# Antibody Fv variants against an alphaproteobacterial tail assembly chaperone

Target, a tail assembly chaperone from Alphaproteobacteria: MADRTFTITKDGDEIPVIYTDDVLSEFRENKVALVDAEIETLRDRLFDRDDPPADAPRGADTRLGIVGPLIMEALDEGKETVVAQCVLWLAARHPEITGLEIFFGQFRYVSTAGADGASSMVH

Starting Fv, numbered sequentially along each chain: VH: EVQLVESGGGLVQPGGSLRLSCAASGFTLSSYNIHWVRQAPGKGLEWVASIRPSSGSTSYADSVKGRFTISADTSKNTAYLQMNSLRAEDTAVYYCARSPQIFVKPGGTIAGGKIDYWGQGTLVTVSS VL: DIQMTQSPSSLSASVGDRVTITCRASQSIGNDLAWYQQKPGKAPKLLIYSGSSLQSGVPSRFSGSRSGTDFTLTISSLQPEDFATYYCQQYYSTLYTFGQGTKVEIK

The predicted pose of the binder on its target:
């Protein structure tokens, strides 16, 4: 059983989010579908159903364009439980994504070497 | 490479003052909780003080409250322990240490974190 | 104000022995407990956190368990490099406290 770390970098500051495989497995089993639905509801409310978020890469999971801003907002508001849920969702649905860079109100996902994740540079 | 390097230890008379420094490298100080933990010669570990540099929130052991002040300068990536009114029982090796700010527990709750890196310590000797 | 009572204060053992060390909290702390190893002249090293979770890079012969407020560190087969002092620490409260330590010596 090993630690996993998802690293958020906000304007040069590293904010590690640490969890275990057991925590991730519990989230997959009990929560991930509920979080899917919450993200999809926000996406549908914010955008036309056929017009994906402008900051989502073509061909990528359009929910990634919602989750990044949710993390940014939760960090600004000190809602660490929301940050943790978003990170666990990323780990569950996009295990190649190991981090998030936030700078000047923009974000970019960080992926493992040799596999590029979805990214967005502008809001 | 994560490193924590303590400095500022030395010999001081009872009632005196010292300021310890903890220089961090390989990580950004404001992303972690920082601790001072001391160990008297031949004795066990005793937590002294903690700071969350992102908010400035602090906590202190009863044995040092009112005499010691923990602080952080995020622009220098350095934490400090100002020690005033020193006593013989403050004689110890002082370790700087860190813990993660966001540690996810079963059920998705957030808890205080493990201390995952320690410096090598700096010796403070208080004797008359 | 949470007291951590560690036992025994010392023990002697041989390479290959199974070693157990206990730590009792004065109140419920959930699983908010870590175990550290310290060798003479060195800083402590994290072994176990959350009562039973193994820190990355720590050998699998180390394990932790909980029963109520009683926590146990087990070394399944003692190795020469395991002769050290072991500390438990609660982090349930922001007023962190350590057990007094258990010295594991070679027989």
């Amino acid at each position: 059983m090993a630690d996993r770390t998802f690293t958020i970098t906000k304007d040069g500051d590293e904010i590690p989010v640490i969890y275990t495989d057991d925590v991730l497995s519990e989230f997959r089993e009990n929560k991930v579908a509920l979080v899917d639905a919450e993200i999809e509801t926000l996406r549908d409310r914010l955008f036309d159903r056929d017009d994906p978020p402008a900051d989502a890469p073509r061909g990528a999971d359009t929910r990634l364009g919602i989750v990044g801003p949710l993390i940014m907002e939760a960090l600004d508001e000190g809602k660490e439980t929301v940050v943790a849920q978003c990170v666990l969702w990323l780990a569950a649905r996009h295990p190649e994504i190991t981090g998030l860079e936030i700078f000047f109100g923009q974000f970019r996902y960080v992926s493992t070497a040799g596999a590029d994740g979805a990214s967005s540079m502008v809001h | 490479e994560v490193q924590l390097v303590e400095s500022g230890g030395g010999l001081v008379q009872p009632g005196g003052s010292l300021r310890l420094s903890c220089a961090a490298s390989g990580f950004t100080l404001s992303s972690y909780n920082i601790h001072w933990v001391r160990q008297a010669p031949g004795k066990g570990l005793e937590w002294v003080a903690s700071i969350r540099p992102s908010s400035g929130s602090t906590s202190y052991a009863d044995s040092v409250k009112g005499r010691f002040t923990i602080s952080a300068d995020t622009s220098k990536n350095t934490a400090y322990l100002q020690m005033n009114s020193l006593r013989a029982e403050d004689t110890a090796v002082y370790y700087c240490a860190r813990s993660p700010q966001i540690f996810v527990k079963p059920g998705g709750t957030i808890a205080g974190g493990k201390i995952d890196y320690w410096g090598q310590g700096t010796l403070v000797t208080v004797s008359s | 104000d949470i007291q951590m009572t560690q036992s025994p204060s010392s023990l002697s053992a041989s390479v290959g022995d199974r070693v157990t060390i206990t730590c009792r909290a004065s109140q419920s702390i959930g699983n908010d407990l870590a175990w550290y190893q310290q060798k003479p002249g060195k800083a402590p090293k994290l072994l176990i956190y959350s009562g039973s979770s193994l820190q990355s890079g720590v050998p699998s012969r180390f394990s932790g368990s909980r029963s109520g407020t009683d926590f146990t560190l087990t070394i399944s087969s003692l190795q020469p490099e395991d002769f050290a002092t072991y500390y438990c620490q609660q982090y349930y409260s922001t007023l962190y406290t350590f057990g007094q330590g258990t010295k594991v010596e070679i027989k």

All structures and binding effects described here were predicted by computation, and none was measured in an experiment.

## VH G107Q/K114H

The first variant changed two residues in CDR-H3. VH Gly107 hydrogen-bonded through its backbone to target Glu26, and VH Lys114 formed a salt bridge with target Asp3.

It ranked worse than the starting design, which remained the baseline. The model could not place it reliably on the target, so its contacts were unknown. Glutamine may have restricted a loop conformation that glycine allowed, and histidine, being shorter than lysine and mostly neutral, would be a weak partner for aspartate. Either could have been responsible.

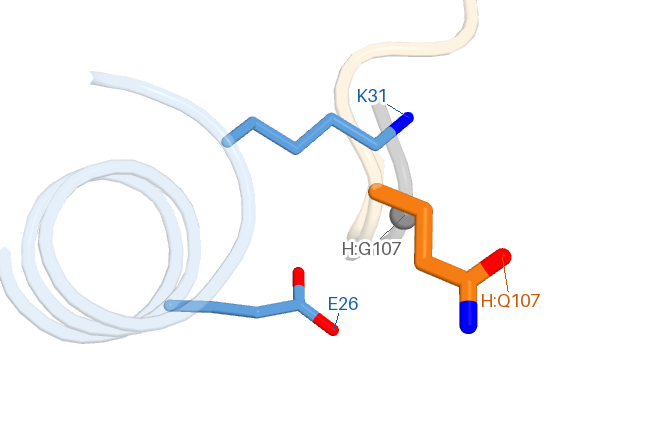
VH G107Q near target Glu26 and Lys31, with the old side chain in gray, the new one in orange and target residues in blue. In every panel, a dashed line is a polar contact in that particular model; some don't hold up in repeat predictions, and the text doesn't count them.

## VH I102L/I110F

VH Ile102 lay against target Val17, Glu80 and Val83, while its backbone hydrogen-bonded to that of target Ile18. VH Ile110, further along CDR-H3, also rested on Glu80.

The modelled interface deteriorated, and neither mutation was kept. No dependable binding mode emerged. Both replacements were hydrophobic, so shape was the likelier problem: leucine branches further from the backbone than isoleucine, and phenylalanine adds a rigid ring. Their separate effects were not resolved.

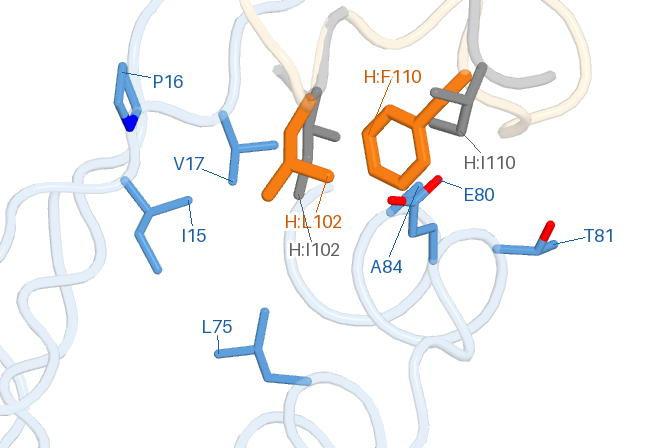
VH I102L/I110F with target Val17, Glu80, Thr81 and neighbouring residues.

## VH P100T

VH Pro100, near the start of CDR-H3, made nonpolar contact with Ile18 on the target's strand.

With threonine there, the design ranked worse, its position on the target became uncertain, and proline stayed. The proline ring probably both covered Ile18 and constrained the loop as it approached the strand. Threonine would loosen that constraint and bring a hydroxyl up to a hydrophobic side chain.

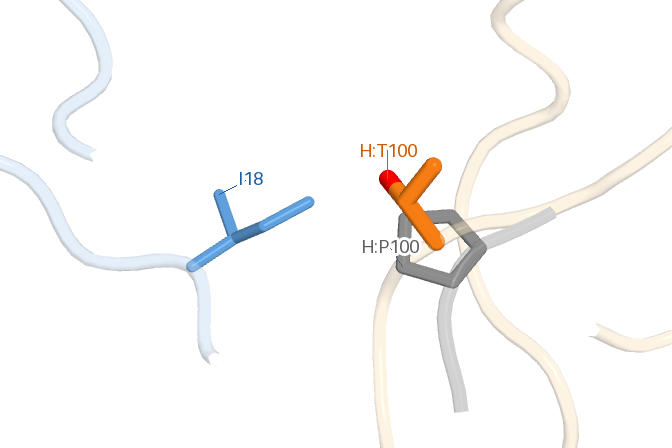
VH P100T laid onto the baseline pose, beside target Ile18.

## VH S31N/I102H

In CDR-H1, VH Ser31 touched target Glu14 and hydrogen-bonded to its backbone. Its mutation was paired with another at VH Ile102, the residue lying against target Val17, Glu80 and Val83.

This pair also ranked below the baseline and was dropped. The prediction gave no trustworthy arrangement of the complex. A polar imidazole may have been ill suited to the two valines, or asparagine may have been too large so close to the strand.

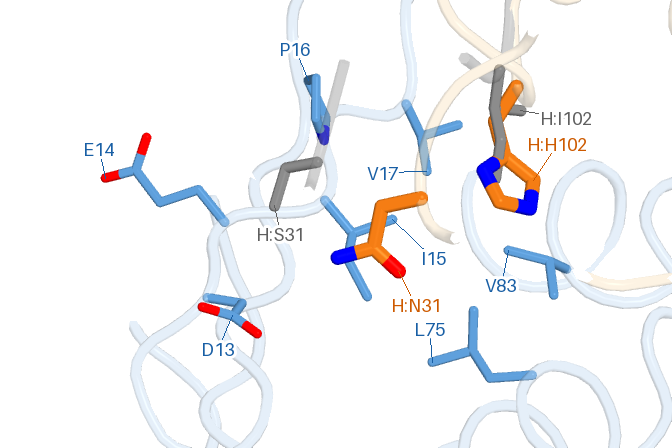
VH S31N/I102H with target Glu14, Val17, Val83 and nearby residues.

## VH Q101I and VL L54S

Both original residues were marginal to the interface. VH Gln101 in CDR-H3 only grazed target Glu80, and VL Leu54 in CDR-L2 just reached target Met1.

The modelled interface improved, and this variant became the baseline. VH Ile101 had no consistent target contact in this model, and VL Ser54 merely brushed Met1. The gains appeared elsewhere in CDR-H3, where VH Val104 now met target Val23 and VH Ile110 met target Thr81. A β-branched residue at VH 101 might have settled the loop, but the mutated residues' own contacts did not explain the result, and neither could be credited alone.

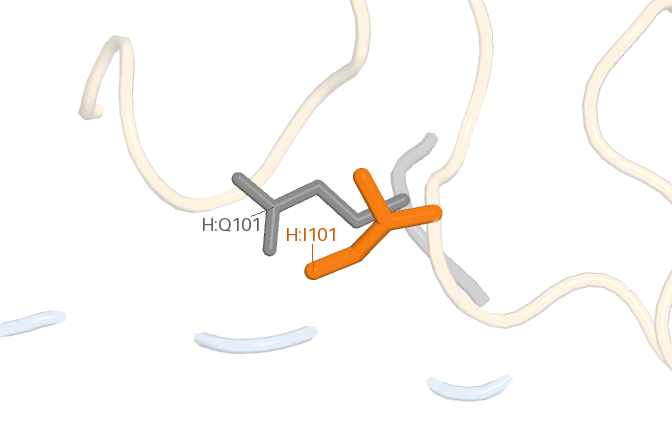
VH Q101I, with no target residue close enough to be drawn.

## VH K114R

This mutation exchanged one basic residue for another at VH Lys114, the salt-bridge partner of target Asp3.

The variant ranked far worse and was discarded. Although the charge was preserved, the model no longer settled on a docked position. Together with the earlier histidine variant, this suggested that the site depended on lysine's particular reach and compact charged tip. Arginine's broad guanidinium group may not have fitted the same space.

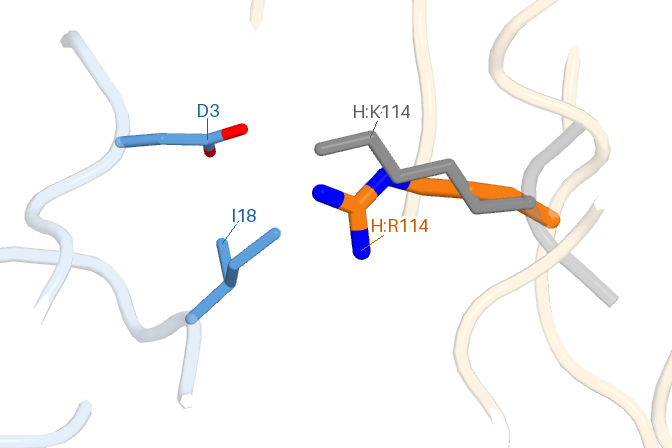
VH K114R superimposed on the baseline pose, with target Asp3 and Ile18.

## VH S31G

Here VH Ser31, which in the current baseline hydrogen-bonded to the backbone of target Glu14, had its side chain removed.

The modelled interface improved greatly, and glycine was carried forward. VH Gly31 itself made only glancing contact with target Glu14, Ile15 and Pro16, but its neighbours engaged. VH Thr28 took up a hydrogen bond to the Glu14 backbone, and VH Ser30 both touched and hydrogen-bonded to target Asp13. The extra room or backbone freedom probably let CDR-H1 lie better along the strand, which would also fit the poorer showing of the asparagine variant.

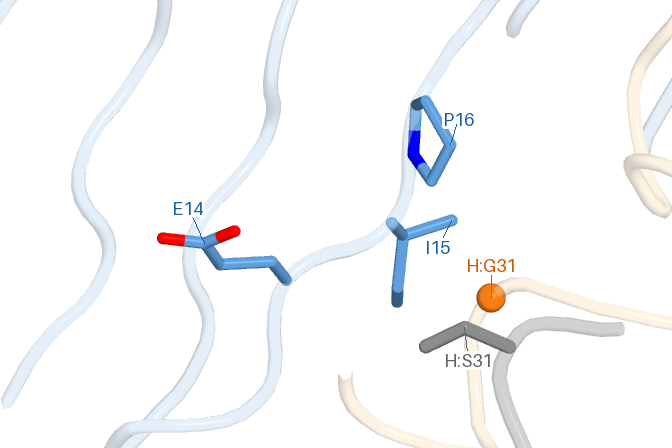
VH S31G alongside target Glu14, Ile15 and Pro16.

## VH V104Y

VH Val104 in CDR-H3 paired its backbone with that of target Ile18, and its side chain sat among target Tyr19, Val23 and Ala84.

Tyrosine caused a large deterioration in the modelled interface, so valine was retained. The variant had no credible placement on the target. The hollow between strand and helices was probably too small for an aromatic ring, and crowding there could also have pulled the backbone pairing apart.

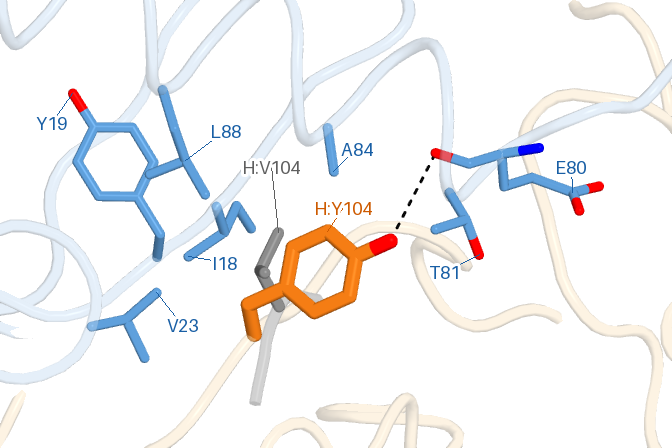
VH V104Y among target Ile18, Tyr19, Val23, Ala84 and surrounding residues.

## VL Y49P

VL Tyr49, a framework residue just before CDR-L2, hydrogen-bonded to target Asp3.

The proline variant ranked worse and was not adopted. VL Pro49 made no lasting contact with the target. Losing the hydrogen bond was the simplest explanation, since proline has neither tyrosine's reach nor its hydroxyl, though it may also have distorted the framework.

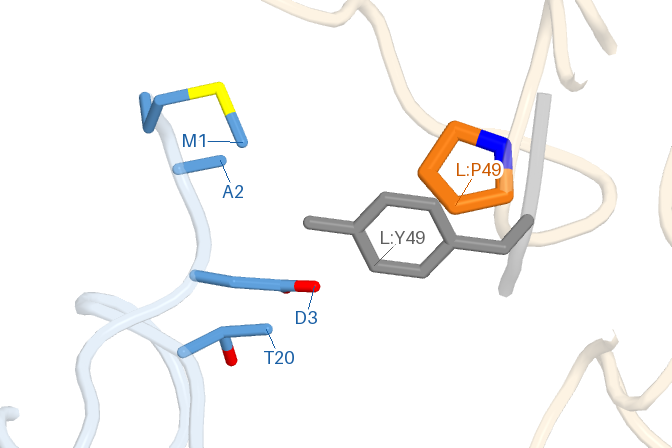
VL Y49P near target Met1, Ala2, Asp3 and Thr20.

## VH I102E

This variant put an acidic side chain in place of VH Ile102, which contacted target Val17, Glu80 and Val83 and paired with the Ile18 backbone.

It ranked far below the baseline, which stood. The model was unable to dock it convincingly. A carboxylate here would probably be partly buried against the valines and repelled by Glu80.

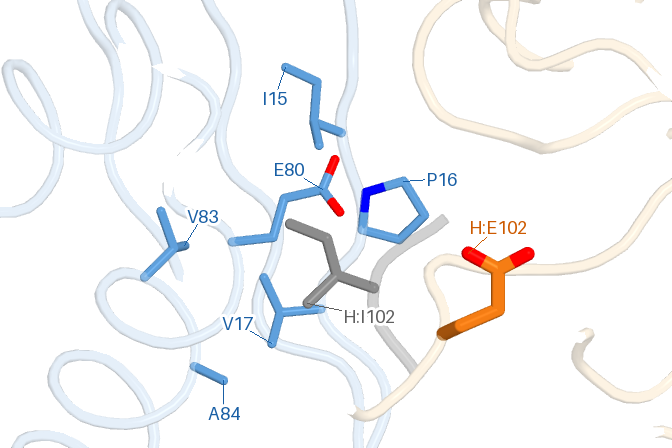
VH I102E overlaid on the baseline pose, with target Val17, Glu80, Val83 and their neighbours.

## VH T28V/G31K

In CDR-H1, VH Thr28 rested on target Asp13 and hydrogen-bonded to the Glu14 backbone. VH Gly31 skimmed target Glu14, Ile15 and Pro16.

The modelled interface deteriorated sharply, and both mutations were rejected. No well-defined complex was predicted. Valine resembles threonine in shape but lacks its hydroxyl, while lysine put a long side chain where having none had been favored. Either change could have unseated the loop, and the nearby acidic residues were evidently not enough for lysine to rescue it.

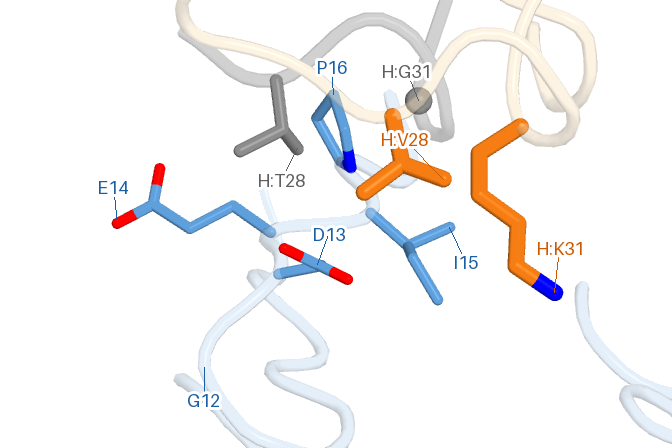
VH T28V/G31K along the target segment from Gly12 to Pro16.

## VH I102Y

An aromatic ring was next tried in place of VH Ile102, against target Val17, Glu80 and Val83.

The ranking was essentially unchanged, and the baseline kept isoleucine. VH Tyr102 preserved those contacts and the backbone bond to target Ile18, and also reached target Ile15 and Leu75. However, VH Ile101 lost a contact with Ile15 that it had by then acquired, VH Val104 lost target Val23, and VH Ile110 lost target Thr81. The site thus had room for a ring, but the added packing was apparently offset elsewhere along the loop.

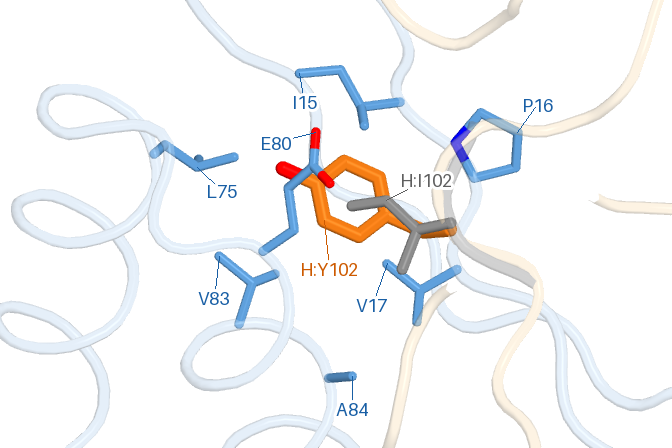
VH I102Y with target Ile15, Val17, Leu75, Glu80, Val83 and adjacent residues.

## VH R52K/A111G

In the current baseline, VH Arg52 in CDR-H2 formed a salt bridge with target Glu80. VH Ala111 in CDR-H3 had no persistent contact with the target.

This variant ranked better and became the new baseline. VH Lys52 kept the salt bridge, and VH Gly111 still made no stable target contact, so the contacts offered no explanation. Lysine may have fitted more easily beside Glu80, or glycine may have relaxed CDR-H3, but neither mutation was tested alone.

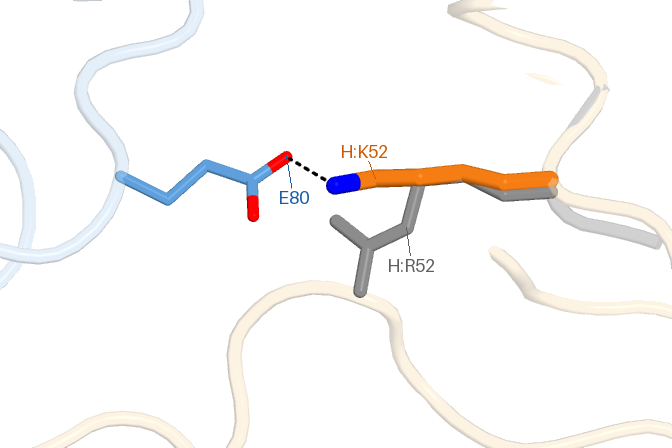
VH R52K beside target Glu80.

## VH Y32F/I102V

Both mutations trimmed a side chain. VH Tyr32 in CDR-H1 lay against target Pro16, and VH Ile102 spanned target Val17, Glu80 and Val83.

The pair ranked worse, leaving the baseline as it was. VH Phe32 still covered Pro16. VH Val102 kept Val17, Glu80 and the backbone bond to target Ile18, but fell short of Val83. That lost packing was the likelier cause, although a cost from removing the tyrosine hydroxyl could not be excluded.

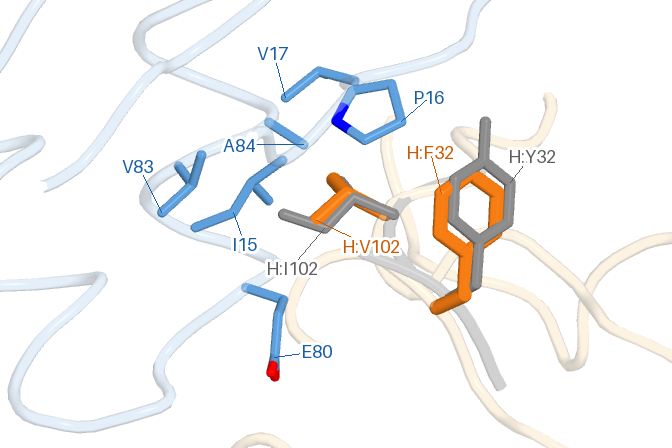
VH Y32F/I102V with target Pro16, Val17, Glu80, Val83 and nearby residues.

## VH I102T

Threonine, also β-branched but smaller and polar, replaced VH Ile102 at its site against target Val17, Glu80 and Val83.

The modelled interface deteriorated markedly, and the mutation was not kept. VH Thr102 held on to Val17 and the backbone bond to target Ile18 but reached neither Glu80 nor Val83. The hydrogen bond from VH Ser30 to target Asp13 also disappeared, as did the contact between VH Ile101 and target Ile15. Backbone pairing alone therefore seemed insufficient without a largely nonpolar side chain bridging strand and helix.

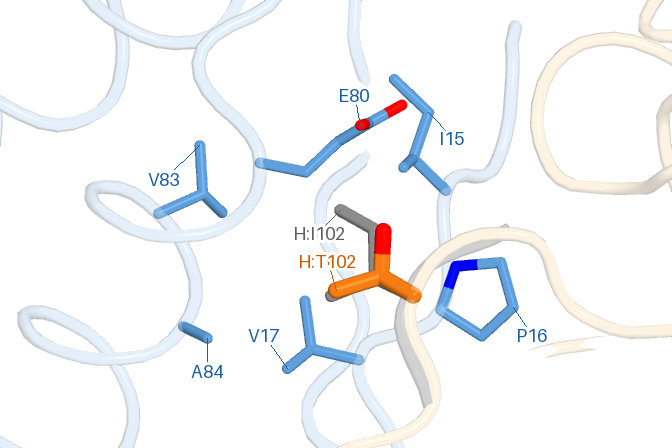
VH I102T with target Val17, Glu80, Val83 and surrounding residues.

## The final design and what the target favors

The best design carried VH S31G/R52K/Q101I/A111G and VL L54S. It ranked far better than the starting Fv, and its interface was predicted with confidence.

Final sequence: VH: EVQLVESGGGLVQPGGSLRLSCAASGFTLSGYNIHWVRQAPGKGLEWVASIKPSSGSTSYADSVKGRFTISADTSKNTAYLQMNSLRAEDTAVYYCARSPIIFVKPGGTIGGGKIDYWGQGTLVTVSS VL: DIQMTQSPSSLSASVGDRVTITCRASQSIGNDLAWYQQKPGKAPKLLIYSGSSSQSGVPSRFSGSRSGTDFTLTISSLQPEDFATYYCQQYYSTLYTFGQGTKVEIK

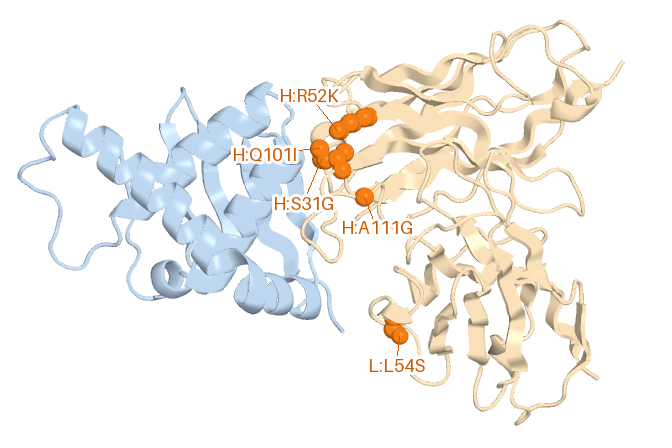
The whole final complex, with the target in pale blue, the binder in pale orange and side chains that differ from the start as orange spheres.

The predictions favored a CDR-H3 that paired with the target's strand at Ile18 through the backbones of VH Ile102 and Val104. Position 102 needed enough nonpolar bulk to span target Val17, Glu80 and Val83. Isoleucine and tyrosine served about equally, whereas the leucine, valine and histidine variants, each with a second mutation, ranked lower. At VH 104, compact valine suited target Tyr19, Val23 and Ala84. Around this core, VH Pro100 and Phe103 covered Ile18, VH Ile101 met Ile15, VH Ile110 lay on Glu80 and Thr81, and the VH Gly107 backbone bonded to target Glu26 and Lys31.

In CDR-H1, the models favored glycine at VH 31, with Thr28 and Ser30 supplying hydrogen bonds to target Glu14 and Asp13, and Tyr32 covering Pro16. Target Asp3 was best served by VH Lys114 and VL Tyr49, while Glu80 accepted either basic residue at VH 52, with lysine in the best design.

The predictions argued most strongly against an acidic or small polar residue at VH 102, a bulky ring at VH 104, arginine at VH 114, and valine at VH 28 combined with lysine at VH 31.